The target is a bacterial protein containing a DUF1353 domain. Its site is a largely helical surface rich in aromatic side chains, and the binder is an 81-residue minibinder that faces it with two helices. All structures and outcomes here come from computational prediction, with no experimental confirmation.

Target sequence: MLAFGDNKTWITDKDMEYVIGKTSAKIVVPKGFVTDFASIPQFFWSFGLSPNGQYSRAAIIHDYLYWAQGCSRKQADRLLAIAMQESNVCFLVKWIVFYGVDWFGDGAWQSNAKEKAAGMPRVIPEPYSNLDNNPNVHWPEYRQKLIKEGVKDPVFDSSPPYCKYGDSTTVP

Starting binder: ESLAERIERLKRVMKRRMKFNDALYDALQRAEQARNRSGDGGGRDEREELTERLRRRYRRSRLVMVALFVRALALVFAALA

The two are predicted to dock like this:
């Protein structure tokens, strides 16, 4: 993970793979995915639950599912709970975060849908994913540059087979 | 009022509080940025006082949100029992 200069957005520097439970199904967060953890409501910082903590991988996966929107929102929220369980996040924290996103995640989901409809990229291809020539750049400004240069997101899978494991909060 | 109805009412109250807290956080961030950029000694004490008032108000409003969420979550677990 590499940080933007705004100290609140990050970009993946390689594919992040998460194999779900004891299944062969995996979620792949692609290299170049930009995340600010906005799919998880900010009031969780009140519980001392920074997304840069023990569950940061699960939070990145959730933010990706909220952008790709190949699963339903409810499935994405349950997959977050599964990923937190497999990251050894404690029982109380897992349920606090899960009900937080279950109850309040629609705003972030709808905002992402609007940004996607406006053609705003979030999975940045090479060479643009290399920030060496843009040290300390802020994401909103860099995103506008990408839009002007015609950079587009990849085509996302509209129904990846792993989505079915989001029909439960139980690790398969 | 049933447990389900109490939960839904608390969710609506929390949604409104979240919007208020987001606005308050944005105002706090703007106040901190203005304070940090200013080398001006003439208004520094007033900017610092405003920033501190906003910070306290934000902390208190976050605690209200935590209390509401804890109450709603307790109702969820009571309904499951």
């Amino acid at each position: 993970m590499l940080a933007f200069g705004d100290n609140k957005t990050w970009i993946t520097d390689k594919d992040m793979e998460y194999v779900i439970g004891k299944t062969s199904a995996k979620i792949v967060v692609p290299k170049g995915f930009v995340t600010d953890f906005a799919s998880i409501p900010q009031f969780f910082w009140s519980f001392g639950l920074s997304p840069n903590g023990q569950y940061s991988r699960a939070a990145i996966i959730h933010d990706y599912l909220y952008w790709a929107q190949g699963c339903s929102r409810k499935q994405a929220d349950r997959l977050l709970a599964i990923a937190m369980q497999e990251s050894n996040v404690c029982f109380l924290v897992k349920w606090i975060v899960f009900y937080g996103v279950d109850w309040f995640g629609d705003g972030a989901w709808q905002s992402n849908a609007k940004e996607k409809a406006a053609g705003m990229p979030r999975v940045i291809p090479e060479p643009y994913s290399n920030l060496d020539n843009n040290p300390n750049v802020h994401w909103p400004e860099y995103r506008q540059k990408l839009i002007k240069e015609g950079v587009k997101d990849p085509v996302f899978d509209s129904s990846p087979p792993y989505c079915k494991y989001g029909d439960s909060t139980t690790v398969p | 009022e049933s447990l389900a109805e109490r939960i839904e009412r608390l969710k609506r109250v929390m949604k409104r509080r979240m919007k208020f807290n987001d606005a308050l956080y944005d105002a706090l961030q703007r106040a901190e940025q203005a304070r940090n950029r200013s080398g001006d000694g003439g208004g520094r004490d007033e900017r610092e006082e405003l920033t501190e008032r906003l910070r306290r108000r934000y902390r208190r409003s976050r605690l209200v949100m935590v209390a509401l969420f804890v109450r709603a979550l307790a109702l969820v677990f009571a309904a499951l029992a």

The site comprises target residues F43, F44, S46, W95, I96, Y99, G100, W103 and F104 in helices, and P41 in a loop. At the start, the binder's first helix contacts it through K11, M14 and M18, and the second through R62, M65, V66, F69, A72, L73, V76 and F77. Each variant edits the binder and is compared with the parent sequence, the best design up to that point.

The variant M14→L, D22→E, R62→I, A72→L is a poorer predicted binder. In the first helix, L14 keeps methionine's contact with target F104 but loses target W103, and E22 only grazes target Q42. In the second, I62 trades a hydrogen bond to target S46 for packing on target F43, while L72 meets W103 as alanine does. The lost contacts may matter, but no single edit can be blamed.

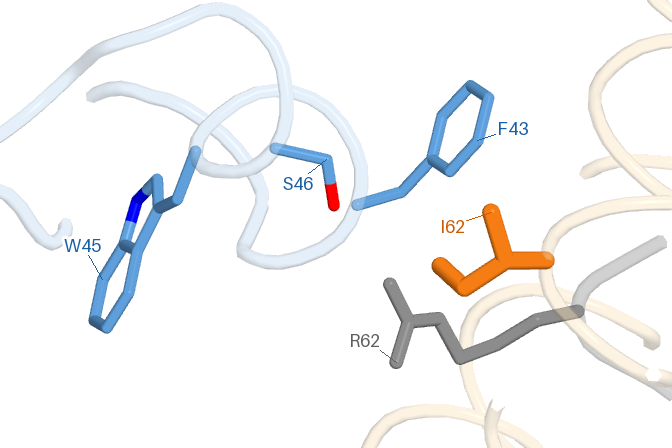
R62→I beside target F43, W45 and S46, with the old side chain in gray, the new in orange and target residues in blue. Here and below, any dashes link polar atoms that lie close in one sampled model; the text goes by what most predictions agree on, which may be fewer bonds.

K15→P, R62→S, V66→G, V76→P underperforms severely in silico, and the binder cannot be placed with confidence. In the parent sequence, V66 rests on target F47 and V76 on target Y99 and W103. Proline disrupts helical backbone hydrogen bonding and glycine adds flexibility, so damage to both helices is a plausible cause.

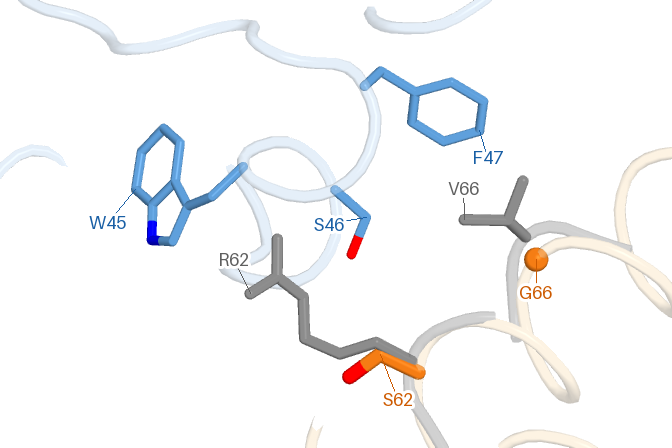
R62→S and V66→G near target W45, S46 and F47, with the variant laid onto the parent's pose.

F69→N with L73→F is predicted to bind far worse, again without a reliable pose. Binder F69 lies at the center of the interface, against target F43, F47, I96, Y99, G100, W103 and F104, with binder L73 one turn away on I96 and Y99. A small polar asparagine probably fills this hydrophobic space badly, although the larger ring at 73 may also contribute.

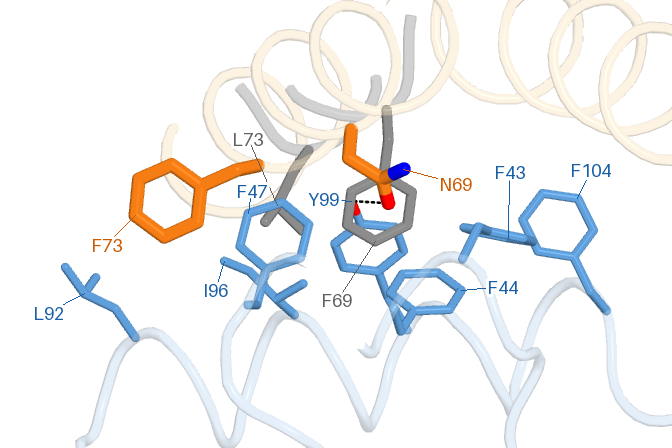
F69→N and L73→F among target F43, F44, F47, L92, I96, Y99 and F104.

R62→T alone leaves predicted binding about the same. Threonine loses the hydrogen bond to target S46 and only brushes target F43. Elsewhere, binder N21 and D22 gain hydrogen bonds to target Q42, while some packing by binder M14, M65 and V66 is lost. The S46 bond thus appears dispensable, or at least replaceable.

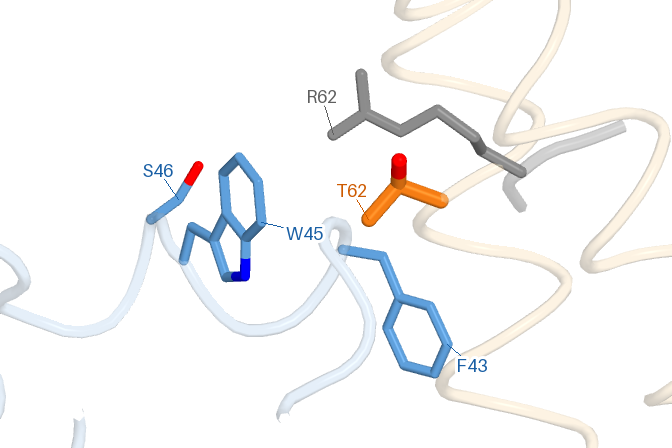
R62→T beside target F43, W45 and S46.

The combination M18→E, Y25→M, L73→E, V76→I is expected to be a much weaker binder and yields no dependable model of the complex. Binder M18 normally covers target P41, F43 and F104, and L73 covers target I96 and Y99. Glutamate brings a charge to both nonpolar patches, which seems more disruptive than the accompanying edits, though none is isolated.

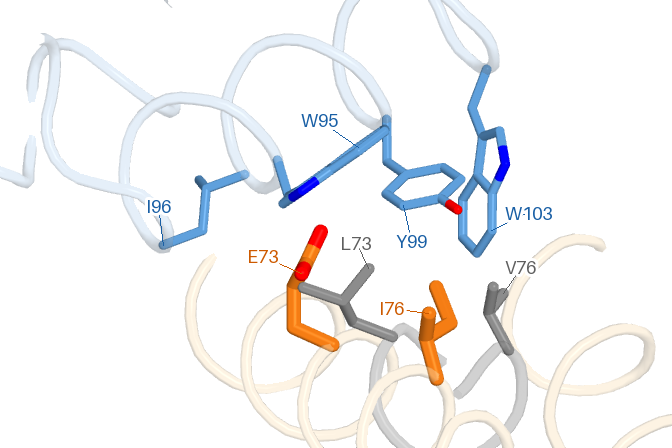
L73→E and V76→I facing target W95, I96, Y99 and W103.

On its own, L73→D is predicted to weaken binding greatly. Leucine's packing on target I96 and Y99 shrinks to a glancing contact with Y99, and nearby binder F77 loses target W95. A short, charged side chain is costly to shield from water, so this position appears to need a nonpolar one.

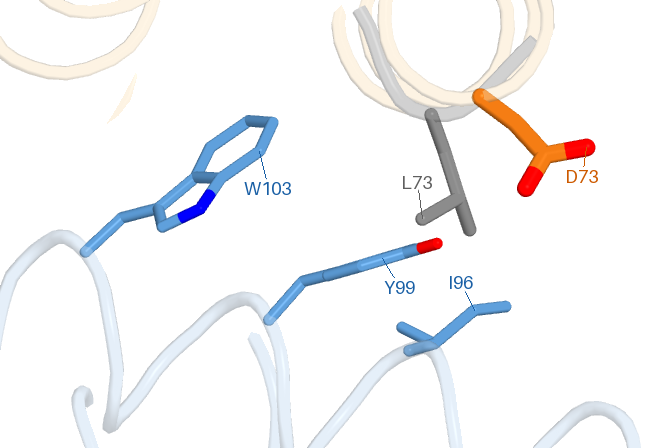
L73→D facing target I96, Y99 and W103.

R62→V paired with A72→H is a far poorer predicted binder, and its placement is uncertain. Binder A72 sits directly against target W103, where a bulkier, polar ring may not fit. Because the similarly shaped threonine is tolerated at 62, suspicion falls mainly on the histidine.

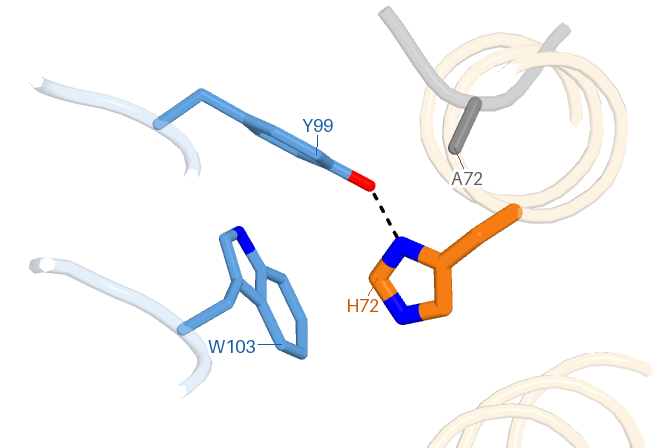
A72→H next to target Y99 and W103.

The single edit N21→Q outperforms the parent sequence in silico. Asparagine at this first-helix position has no lasting target contact, whereas glutamine, longer by a methylene, packs on target F43. Binder R62 also gains packing and a backbone hydrogen bond at F43, and binder L73 reaches target W95, although contacts with target F47 are lost. Better enclosure of F43 may explain the gain. Q21 is carried forward.

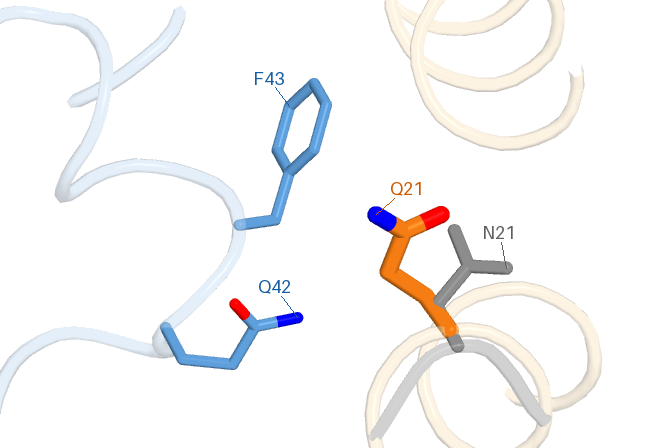
N21→Q near target Q42 and F43, with the old binder laid onto the new pose.

With M18→K, D22→N, R62→H and L73→T, the design is predicted to bind much worse. H62 still hydrogen-bonds to target S46, but K18 gives up methionine's packing on target P41, F44 and F104. T73 touches target W103 in place of W95, I96 and Y99, and N22 makes no contact. The loss of hydrophobic cover on both helices is the likeliest explanation.

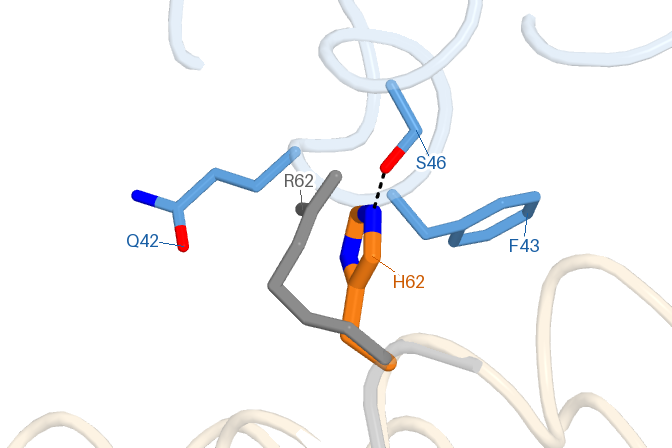
R62→H beside target Q42, F43 and S46, with the old binder laid onto the new pose.

F69→Y gives essentially no change in predicted binding. The ring still packs on target F44 and I96, and the added hydroxyl allows hydrogen bonds to the backbone of target I96 and G100. It gains target W103 but loses F43 and F104, and binder Q21 also leaves F43. These gains and losses may cancel, and the edit is not retained here.

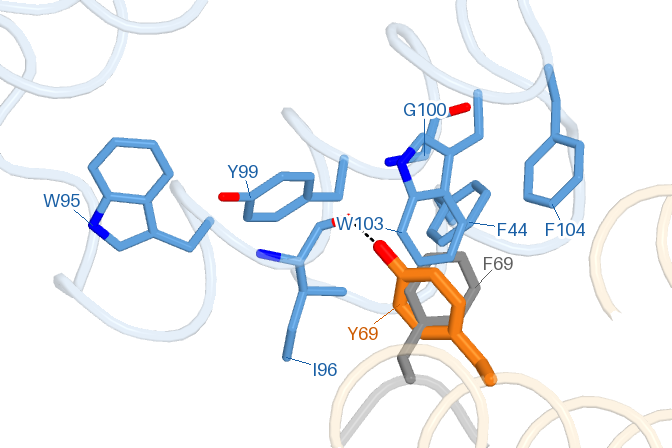
F69→Y among target F44, W95, I96, Y99, G100, W103 and F104.

The set N36→K, S61→N, R62→Y, F69→Y is predicted to strengthen binding. Positions 36 and 61 stay clear of the target. Y62 packs on target F43 and hydrogen-bonds to target S46, duties that suit a ring bearing a hydroxyl. Y69 makes its backbone hydrogen bonds to target I96 and G100 while packing on F43, F44, I96, Y99 and W103. Binder M14 gains F43 as Q21 loses it. Since F69→Y alone is neutral, the gain seems to require at least one companion edit, and all four enter the parent sequence.

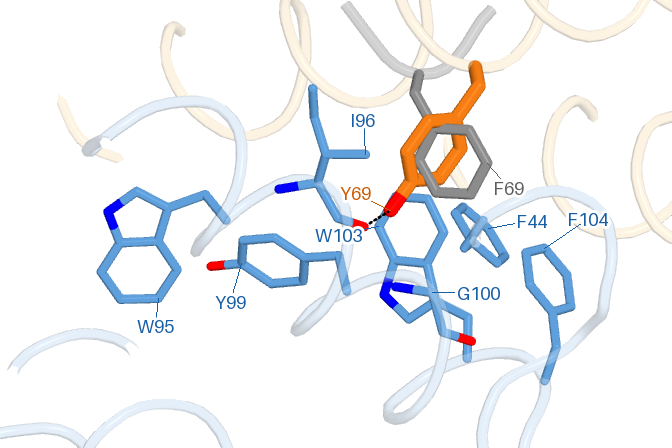
F69→Y in this variant, surrounded by target F44, W95, I96, Y99, G100, W103 and F104.

After Q33→G, the design performs about equally in silico and the parent sequence stands. Neither side chain at this first-helix position engages the target, which is consistent with the lack of effect.

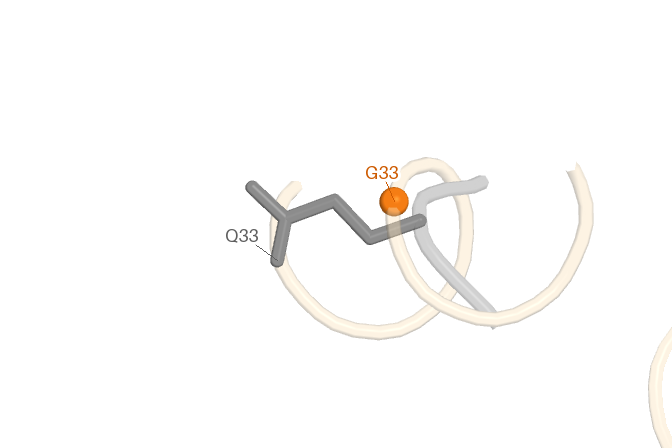
Q33→G, with no target residue close enough to be drawn.

Y25→M is likewise neither a better nor a poorer predicted binder, and is not kept. Tyrosine only skims target Q42 and methionine makes no steady contact, so this peripheral ring seems to contribute little.

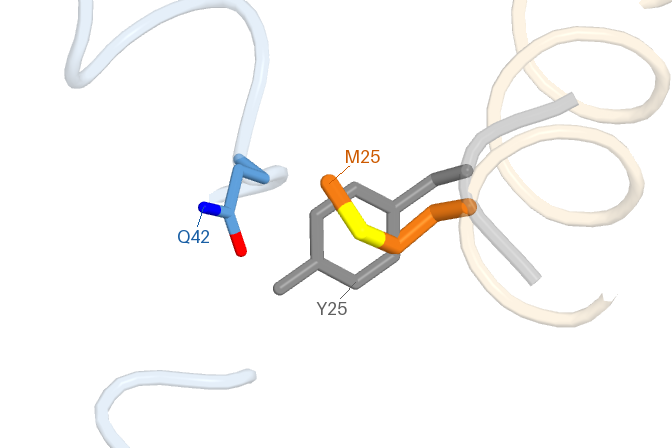
Y25→M near target Q42.

Y69→L is expected to be a weaker binder. Leucine packs on target F43, F44 and F47, but loses target I96, Y99 and W103 and cannot form the hydroxyl's hydrogen bonds. Given that phenylalanine and tyrosine perform alike in the earlier comparison, the reach of an aromatic ring probably matters more than those bonds.

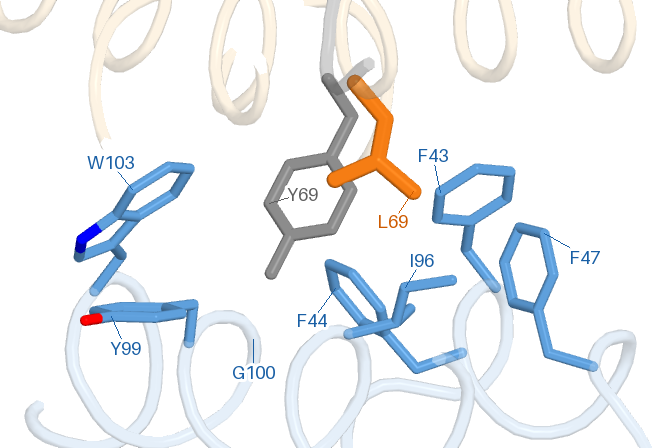
Y69→L among target F43, F44, F47, I96, Y99, G100 and W103.

I7→V, K15→Q, M65→Y, V76→Q underperforms by a wide margin in silico. V7 and Q15 make only marginal contacts, with target W103 and F104 respectively, while Y65 stays on target F43 and Q76 on W103. However, the pose shifts, and binder M14 and Y69 both lose F43. Extra bulk at 65 or polarity at 76 could be responsible.

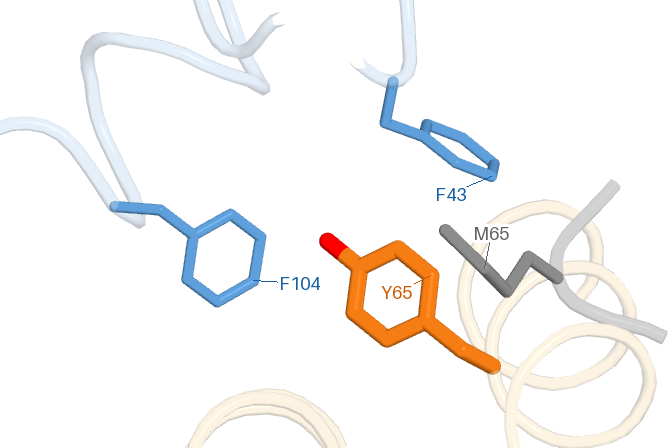
M65→Y beside target F43 and F104.

M14→R together with D22→E is predicted to bind far worse, with no trustworthy pose. In the parent sequence, M14 lies against target F43 and F104, whereas D22 only grazes target Q42. Placing a charged arginine in that hydrophobic contact is the more probable cause, though the edits are not separated.

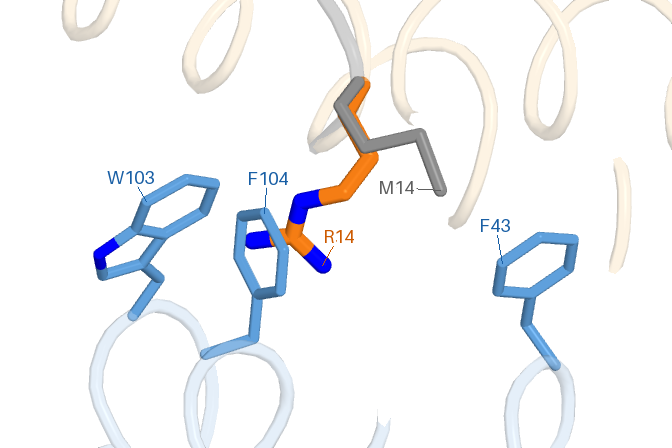
M14→R near target F43, W103 and F104, with the variant laid onto the parent's pose.

The pair D22→S and D26→N gives a better predicted binder and is carried forward. Neither new first-helix residue contacts the target steadily, and the faint contact of D22 with target Q42 disappears, so contacts do not explain the result. Removing two negative charges a helical turn apart may help, but this is conjecture.

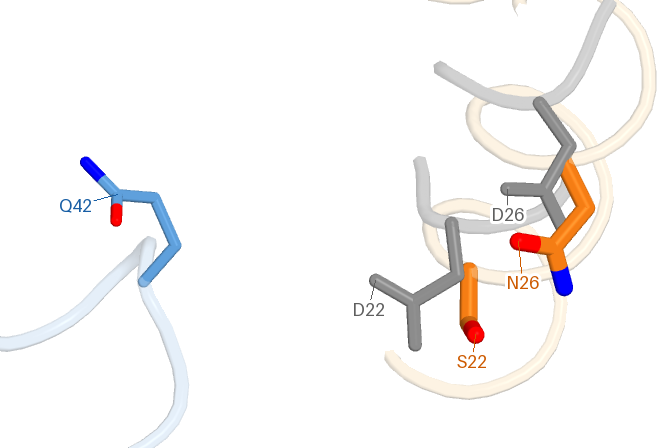
D22→S and D26→N with target Q42.

K11→W combined with Y69→L is expected to be a far weaker binder and has no well-defined pose. In the parent sequence, K11 lies along target W103, and Y69 spans target F43, F44, I96, Y99, W103 and F104. Leucine at 69 is already unfavorable alone, and a bulky tryptophan crowding W103 may add to the loss.

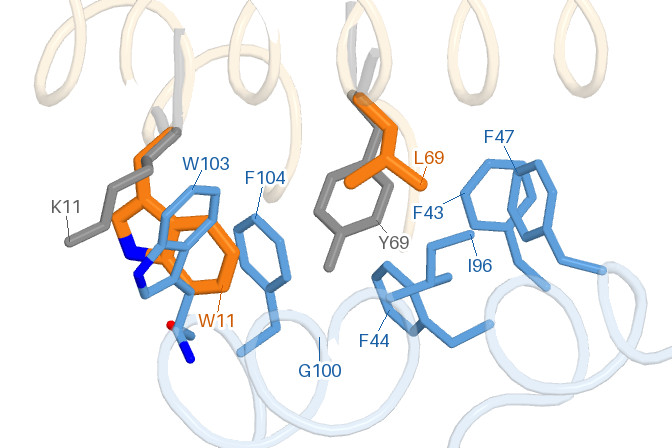
Y69→L and K11→W near target F43, F44, F47, I96, G100, W103 and F104, with the variant laid onto the parent's pose.

The best design overall carries N21→Q, D22→S, D26→N, N36→K, S61→N, R62→Y and F69→Y. It is predicted to bind far better than the starting design, and its interface is modelled with confidence.

Final binder: ESLAERIERLKRVMKRRMKFQSALYNALQRAEQARKRSGDGGGRDEREELTERLRRRYRRNYLVMVALYVRALALVFAALA

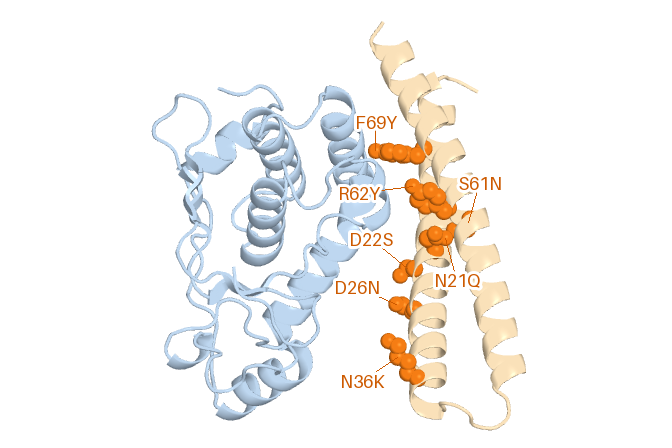
The final complex, with the target in pale blue, the binder in pale orange and side chains that differ from the start as orange spheres.

For this target, the predictions favor two intact helices covering the aromatic site with a mostly nonpolar face. Binder position 69 is central and suits an aromatic ring, with tyrosine also hydrogen-bonding to the target backbone at I96 and G100. Position 73 favors leucine against target I96 and Y99. The best design keeps M14 and M18 over target F43, F44 and F104, M65 and V66 on F43, K11, A72 and V76 around W103, and F77 on W95.

The rim appears more permissive. Tyrosine at binder position 62 combines packing on target F43 with a hydrogen bond to S46, although threonine is tolerated there. Glutamine at 21 is favored even though its F43 contact does not persist, as are uncharged residues at 22 and 26 taken together. The predictions argue most directly against aspartate at 73 and leucine at 69. On the less certain evidence of combined edits, they also disfavor charge at 14 or 18, added bulk against target W103, and proline or glycine within the contacting stretches of helix.